# Side-chain replacements in a minibinder for a thioredoxin domain-containing protein

The target is a thioredoxin domain-containing protein from Cafeteria roenbergensis.

Target sequence: MASESASMLEGHVTVNDTAEFDAVLAAQTEAAAGKPVYAVFVGTPKPETGKSWCPDCVTAEPVIIATLADREGGARVMWCNVLRSEYKDHPEYPYRTHKLISLTSVPTVVKYVDGKVRAACVDDDCSKAARVRALLEA

Starting binder: NEERAERLRRIAEFFAEIIEAAGGDYSYAYVIAFLMRRLRNMGYSEEELIEIAEILAELLREAEERKRRREEKKQ

Modelled complex:
């Protein structure tokens, strides 16, 4: 399991706590050494099903994963879980007010280069491979 | 190429079955990442992996709609 899990998660880090986002982005930016960092914002998996609480995230995840797996070597991925109880109907949710995120919906993918927003793919676009692939080329 | 497209759809259908069977025990993202990596290691092209992912997204969307209809009937 450890070797298989490490292989599956290589280039992935998971962010479950919104307070940790800035530190993780800074560390991933440094590790990327000028290559992109992709932050994926999706509803957390429900314990009983393993699926996101957000149906749109469930349908988009295969496209996001397959497309980002083809990212440039050295690029990093941050899988940023969004907890429904903190997000729904909370305009003050840290990811909504964060200047480098400005989260309006899940799923969302944001591309950072050297700590600055380069491009984003939002909501329904995350289920369209051409739209997610456009991030790789941006 | 109808034969190629049908093959990729059958692969996506098999993955959808694995994902549904895995429910609860693994996150969806983990299962998807594992399956896509296996296809890449078997030699499937970037274009084929993306096509499989889009078919899988369609199948998952249809499955969620069927679940929603069943829950409405229970009410």
């Amino acid at each position: 399991m450890a070797s298989e899990s490490a292989s599956m998660l290589e280039g992935h880090v998971t962010v479950n706590d919104t307070a940790e986002f800035d530190a993780v982005l800074a560390a991933q930016t440094e590790a990327a050494a000028g290559k992109p960092v992709y932050a994926v914002f999706v509803g957390t998996p429900k314990p009983e099903t393993g699926k996101s609480w957000c149906p749109d995230c469930v349908t988009a995840e295969p496209v996001i994963i397959a497309t980002l797996a083809d990212r440039e070597g050295g690029a990093r991925v941050m899988w940023c879980n969004v907890l429904r109880s903190e997000y729904k109907d909370h305009p003050e949710y840290p990811y909504r007010t964060h200047k480098l995120i400005s989260l309006t919906s899940v799923p969302t993918v944001v591309k950072y280069v050297d700590g600055k927003v380069r491009a984003a793919c939002v909501d329904d676009d995350c289920s369209k491979a051409a739209r997610v692939r456009a991030l790789l080329e941006a | 190429n109808e034969e190629r497209a049908e093959r990729l759809r059958r692969i996506a259908e098999f993955f959808a079955e694995i994902i549904e069977a895995a429910g609860g025990d693994y996150s969806y993202a983990y299962v998807i990442a594992f399956l896509m990596r296996r296809l890449r290691n078997m030699g499937y092209s970037e274009e084929e992996l993306i096509e499989i992912a889009e078919i899988l997204a369609e199948l998952l969307r249809e499955a969620e709609e069927r679940k929603r209809r069943r829950e409405e009937k229970k009410q």

Every structure and binding effect described here is computed, not measured.

## Step 1: G24D

Does G24D favour or disfavour complex formation?

Prediction: Disfavoured. The binder's loop residue G24 grazes target residues P47 to G50. Aspartate packs against target E48, and pairing two acids may be the cost. The starting binder remains the template, the best design so far.

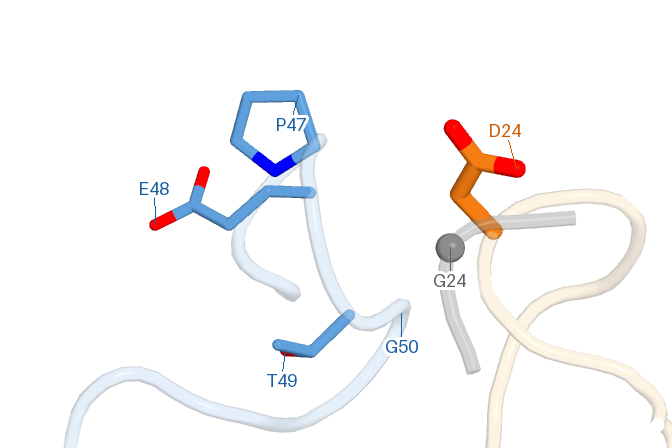
G24D beside target P47, E48, T49 and G50, with the old side chain gray, the new one orange and the target blue. The close-ups each come from a single predicted structure, whose polar contacts are dashed; the text counts only contacts that most of the models share.

## Step 2: Y28L

True or false: Y28L would boost affinity.

Prediction: False; affinity falls sharply. In the binder's second helix, Y28 lies against target K51 and V58 and makes a backbone hydrogen bond with G50. The leucine variant cannot be placed reliably, suggesting that the broad ring matters.

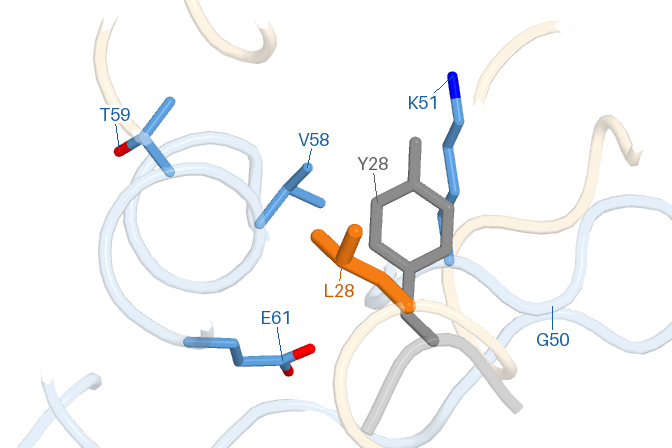
Y28L overlaid on the template's pose, near target G50, K51 and V58.

## Step 3: E54M+L56F

How does E54M+L56F affect recognition of the target?

Prediction: Recognition suffers badly. In the binder's third helix, E54 hydrogen-bonds to the backbone of target A129, and L56 rests on target P62. No dependable pose emerges. Losing the polar group or adding bulk could be responsible.

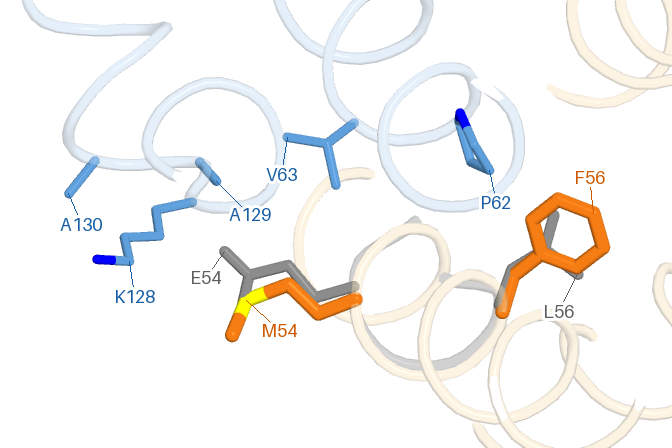
E54M+L56F overlaid on the template's pose, near target P62 and A129.

## Step 4: Y28I+A53G

Is Y28I+A53G likely to strengthen binding?

Prediction: No, it probably weakens it greatly, leaving the pose uncertain. The binder loses its ring at 28 and the methyl group that A53 sets against target P62 and V63. Glycine may also loosen the helix, but the effects cannot be separated.

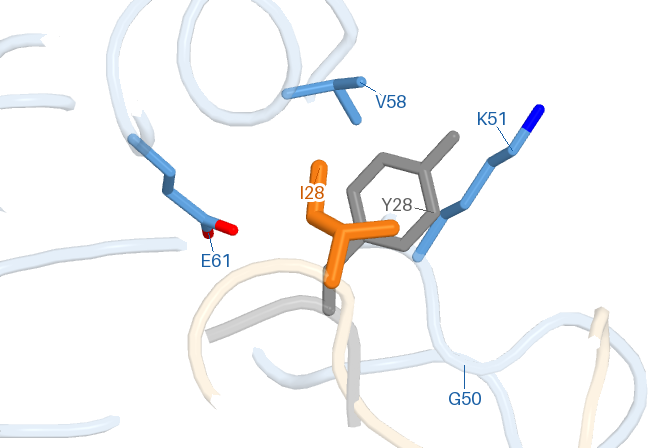
Y28I overlaid on the template's pose, near target G50, K51 and V58.

## Step 5: L49W

Does the L49W variant bind more strongly or more weakly?

Prediction: Far more weakly. L49, in the binder's third helix, only brushes target A66. With tryptophan there is no reliable placement, perhaps because the large ring lacks room.

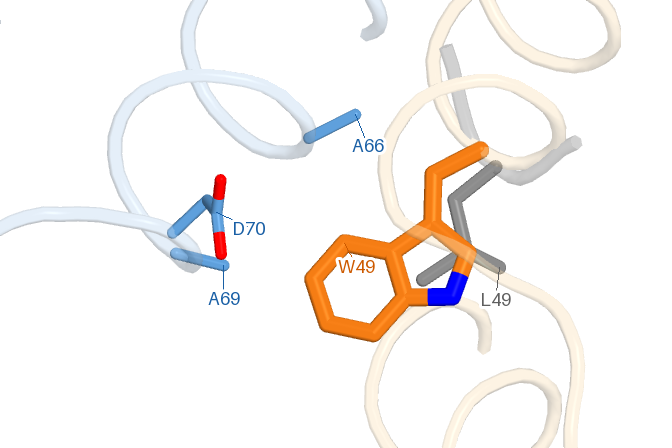
L49W overlaid on the template's pose, near target A66, A69 and D70.

## Step 6: L56G

Is complex formation favoured or disfavoured by L56G?

Prediction: Strongly disfavoured. Glycine removes the side chain that covers target P62, and the pose becomes uncertain. Both nonpolar packing and helix stability plausibly suffer.

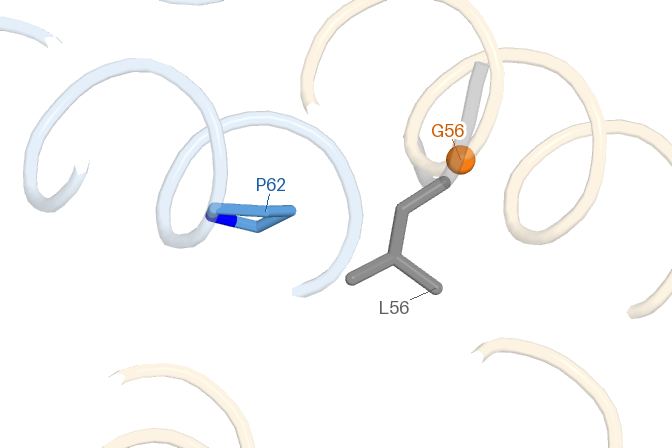
L56G near target P62.

## Step 7: E54Y

True or false: E54Y would raise affinity.

Prediction: False; affinity drops steeply, with no trustworthy pose. Like methionine earlier, tyrosine takes away the carboxylate that accepts a hydrogen bond from the backbone of target A129, so that bond may be an anchor.

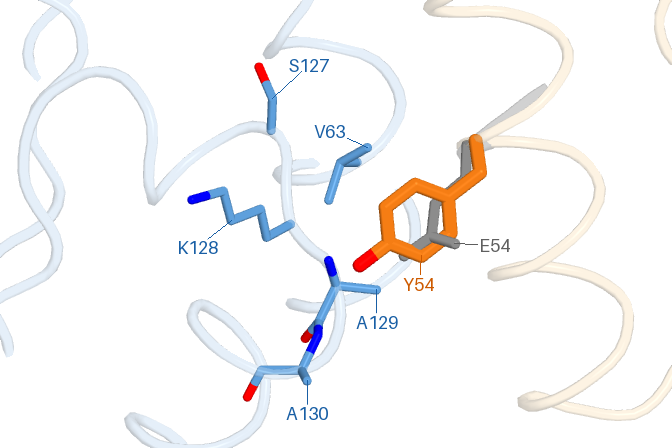
E54Y overlaid on the template's pose, near target S127, K128 and A129.

## Step 8: A29R+R37G

What does A29R+R37G do to recognition?

Prediction: Recognition improves. Both positions lie in the binder's second helix. R29 keeps alanine's contact with target W79 and adds a hydrogen bond to N81, while G37 gives up most of arginine's packing on target M8. Binder A33, M36 and I50 gain target L9, M8 and T67, respectively, though M36 leaves A66.

Arginine's long reach may explain the gain, but neither replacement is tested alone. This pair enters the template.

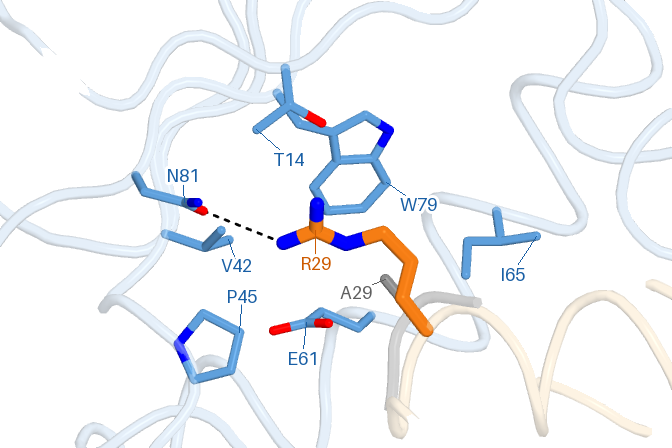
A29R near target E61, W79 and N81.

## Step 9: R29V+E47G

Should R29V+E47G strengthen binding?

Prediction: No, it probably weakens it severely. Binder R29 loses target W79 and N81, and E47, in the third helix, loses a salt bridge with target R133. The binder sits differently, with neither shorter residue in steady contact. Either loss could matter.

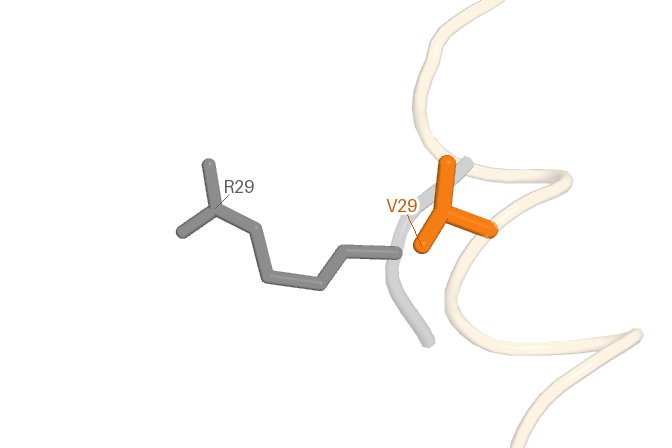
R29V, with the template laid onto the new pose and no target residue close enough to draw.

## Step 10: F34T+E64W

Which word fits binding by F34T+E64W: stronger or weaker?

Prediction: Weaker, by a wide margin. In the template, second-helix F34 touches target M1 and third-helix E64 touches target P55. One side chain shrinks and the other trades charge for bulk, but without a credible pose the cause stays open.

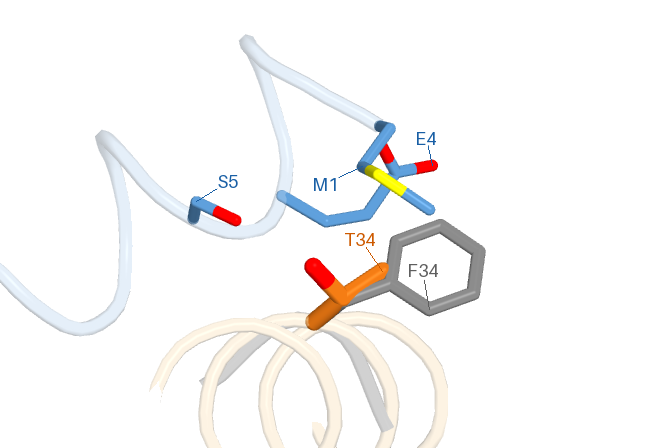
F34T overlaid on the template's pose, near target M1, E4 and S5.

## Step 11: I18V+F34L

Does I18V+F34L favour or disfavour the complex?

Prediction: Favoured. Position 18, in the binder's first helix, has no steady target contact before or after. L34 keeps target M1 and adds S5, so a flexible, nonaromatic side chain may suit the target's N-terminus. Binder Y28 gains target P62, while L60 and R61 lose target T59 and S127, respectively. Both replacements are carried forward and share the credit.

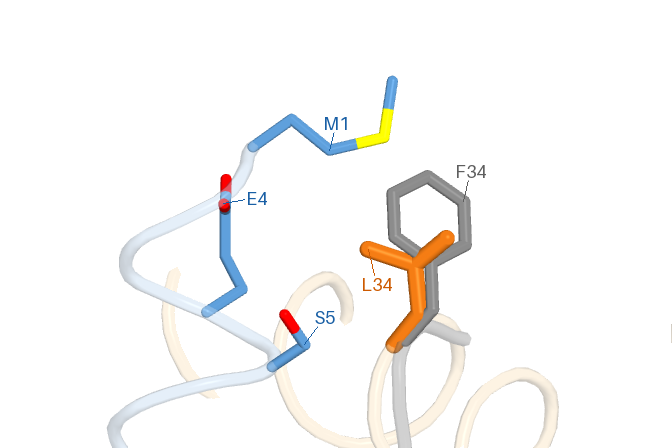
F34L near target M1, E4 and S5.

## Step 12: R29K

True or false: R29K would increase affinity.

Prediction: False; affinity goes down sharply. Binder R29 now forms a salt bridge with target E61, hydrogen-bonds to N81 and packs on I65 and W79. Lysine instead lies against target E4 and M8. Charge alone seems insufficient, and arginine's flat head with several hydrogen-bond donors is probably what fits.

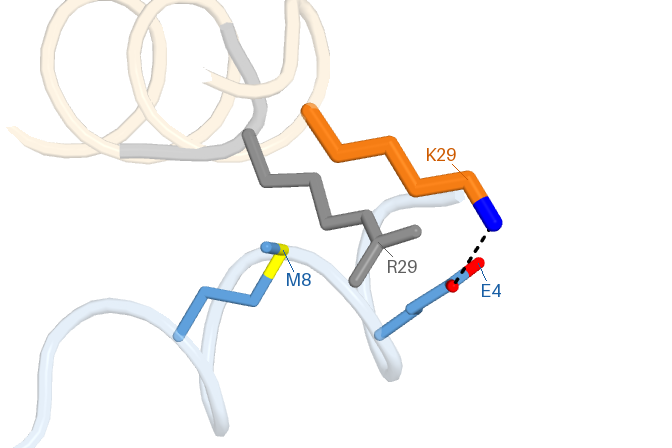
R29K near target E4 and M8, with the template laid onto the new pose.

## Step 13: I19N+I50F

How is recognition affected by I19N+I50F?

Prediction: It suffers greatly. Binder position 19, in the first helix, grazes target K51 either way. F50 keeps isoleucine's contacts with target A66 and T67 and adds A129 and R133, but the pose shifts and binder G24 loses a backbone hydrogen bond with target E48. The ring may displace the binder, or asparagine may disturb its fold.

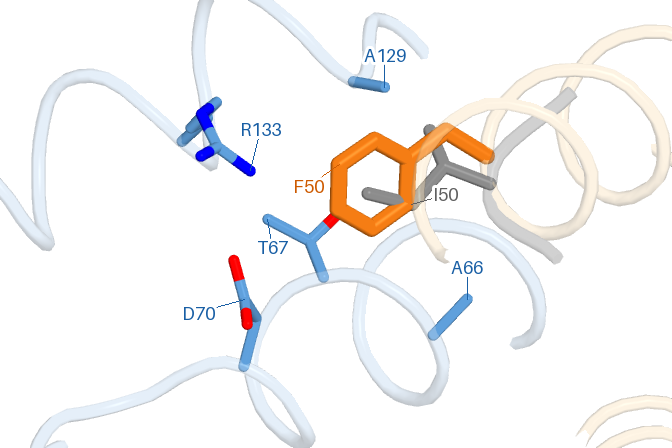
I50F near target A66, T67, A129 and R133.

## Step 14: F14Y+R29I

Is F14Y+R29I likely to tighten binding?

Prediction: No, it probably weakens it greatly. The binder adopts another pose, in which first-helix position 14, previously without steady contact, packs on target G50, K51 and V58 and hydrogen-bonds to E61. I29 keeps none of arginine's partners. That loss is a plausible cause, although tyrosine may contribute.

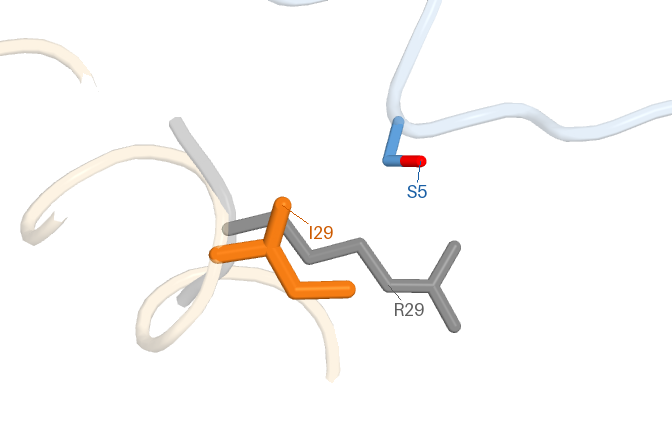
R29I near target S5, with the template laid onto the new pose.

## Step 15: L34F

Is binding stronger or weaker with L34F?

Prediction: Much weaker. Binder position 34 leaves target M1 and S5 for H12, I65 and W79 in a different pose. Earlier templates tolerated phenylalanine alongside I18, so the preference for leucine may depend on the rest of the binder.

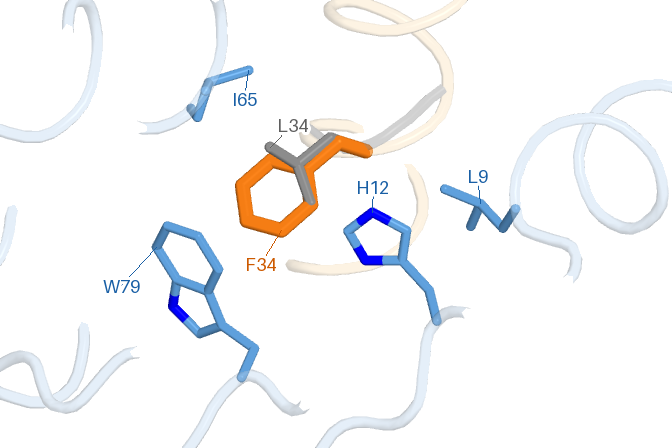
L34F near target H12, I65 and W79, with the template laid onto the new pose.

## Step 16: L34F+I50R

Is complex formation favoured or disfavoured by L34F+I50R?

Prediction: Heavily disfavoured. Binder F34 again moves to target H12, I65 and W79, and R50 loses isoleucine's packing on target A66 and T67. Since L34F alone does similar damage, arginine's own effect is unclear.

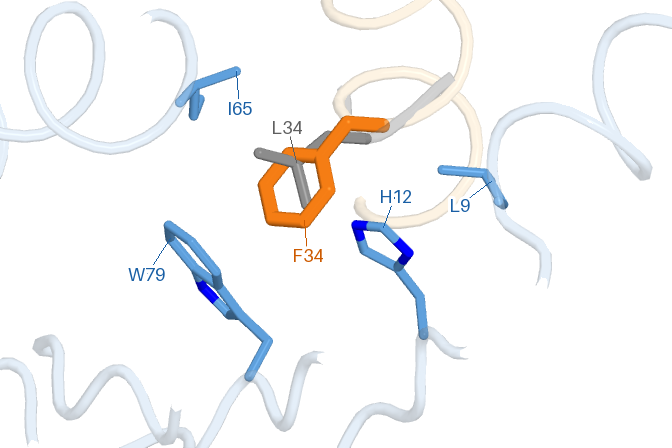
L34F from this pair near target H12, I65 and W79, with the template laid onto the new pose.

## Step 17: I19M

True or false: I19M would boost affinity.

Prediction: True; affinity rises greatly. Binder I19 grazes target K51, whereas methionine makes no steady target contact. Binder S27, Y28 and R29 gain packing on target P45, G50 and L9, respectively. The binder's E20 loses its salt bridge with target K51, and its G24 and Y28 lose hydrogen bonds to the backbone of target E48 and V58.

Direct contacts do not explain the gain; methionine may repack the binder itself. It joins the template.

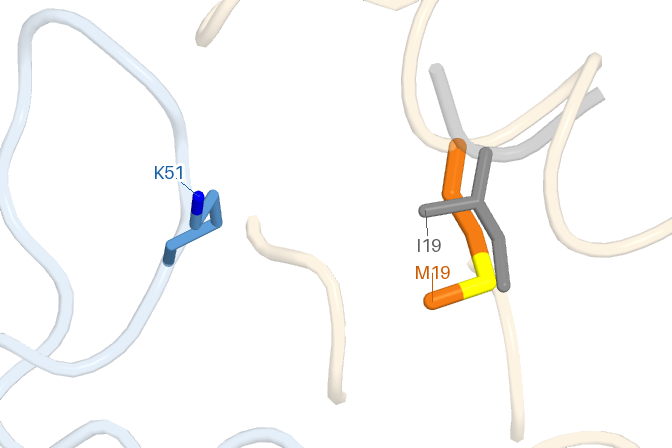
I19M near target K51.

## What the target wants

The best design carries I18V+I19M+A29R+F34L+R37G. It has a confidently modelled interface and is predicted to bind far better than the starting binder.

Final binder: NEERAERLRRIAEFFAEVMEAAGGDYSYRYVIALLMGRLRNMGYSEEELIEIAEILAELLREAEERKRRREEKKQ

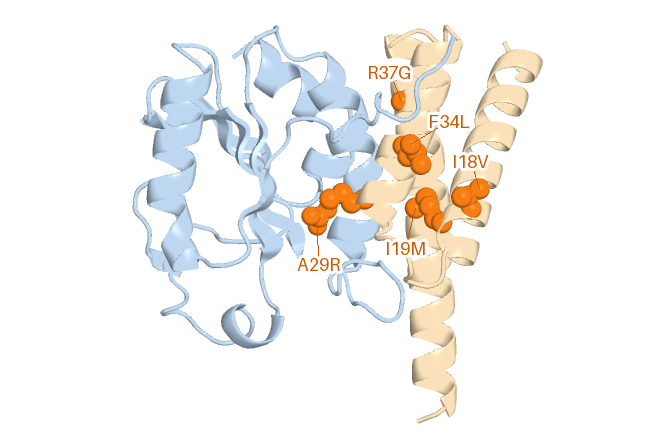
The final complex, with the target pale blue, the binder pale orange and the changed side chains as orange spheres.

In the binder's second helix, the predictions favour an aromatic Y28 against target G50, K51 and V58, and arginine at 29 to engage target E61, W79 and N81. Nonpolar I32 covers target P62 and I65, while A33 and M36 meet target M8.

In the third helix, they favour modest nonpolar side chains, I50, A53, L56 and L60, along the target helix from V58 to T67, with glutamate at 54 for the backbone of target A129. Leucine at 34 and methionine at 19 are also favoured, possibly through indirect effects.

The predictions argue against aspartate at binder position 24, leucine at 28, lysine at 29, tryptophan at 49, tyrosine at 54 and glycine at 56. They also caution against trading the established pose for extra contacts.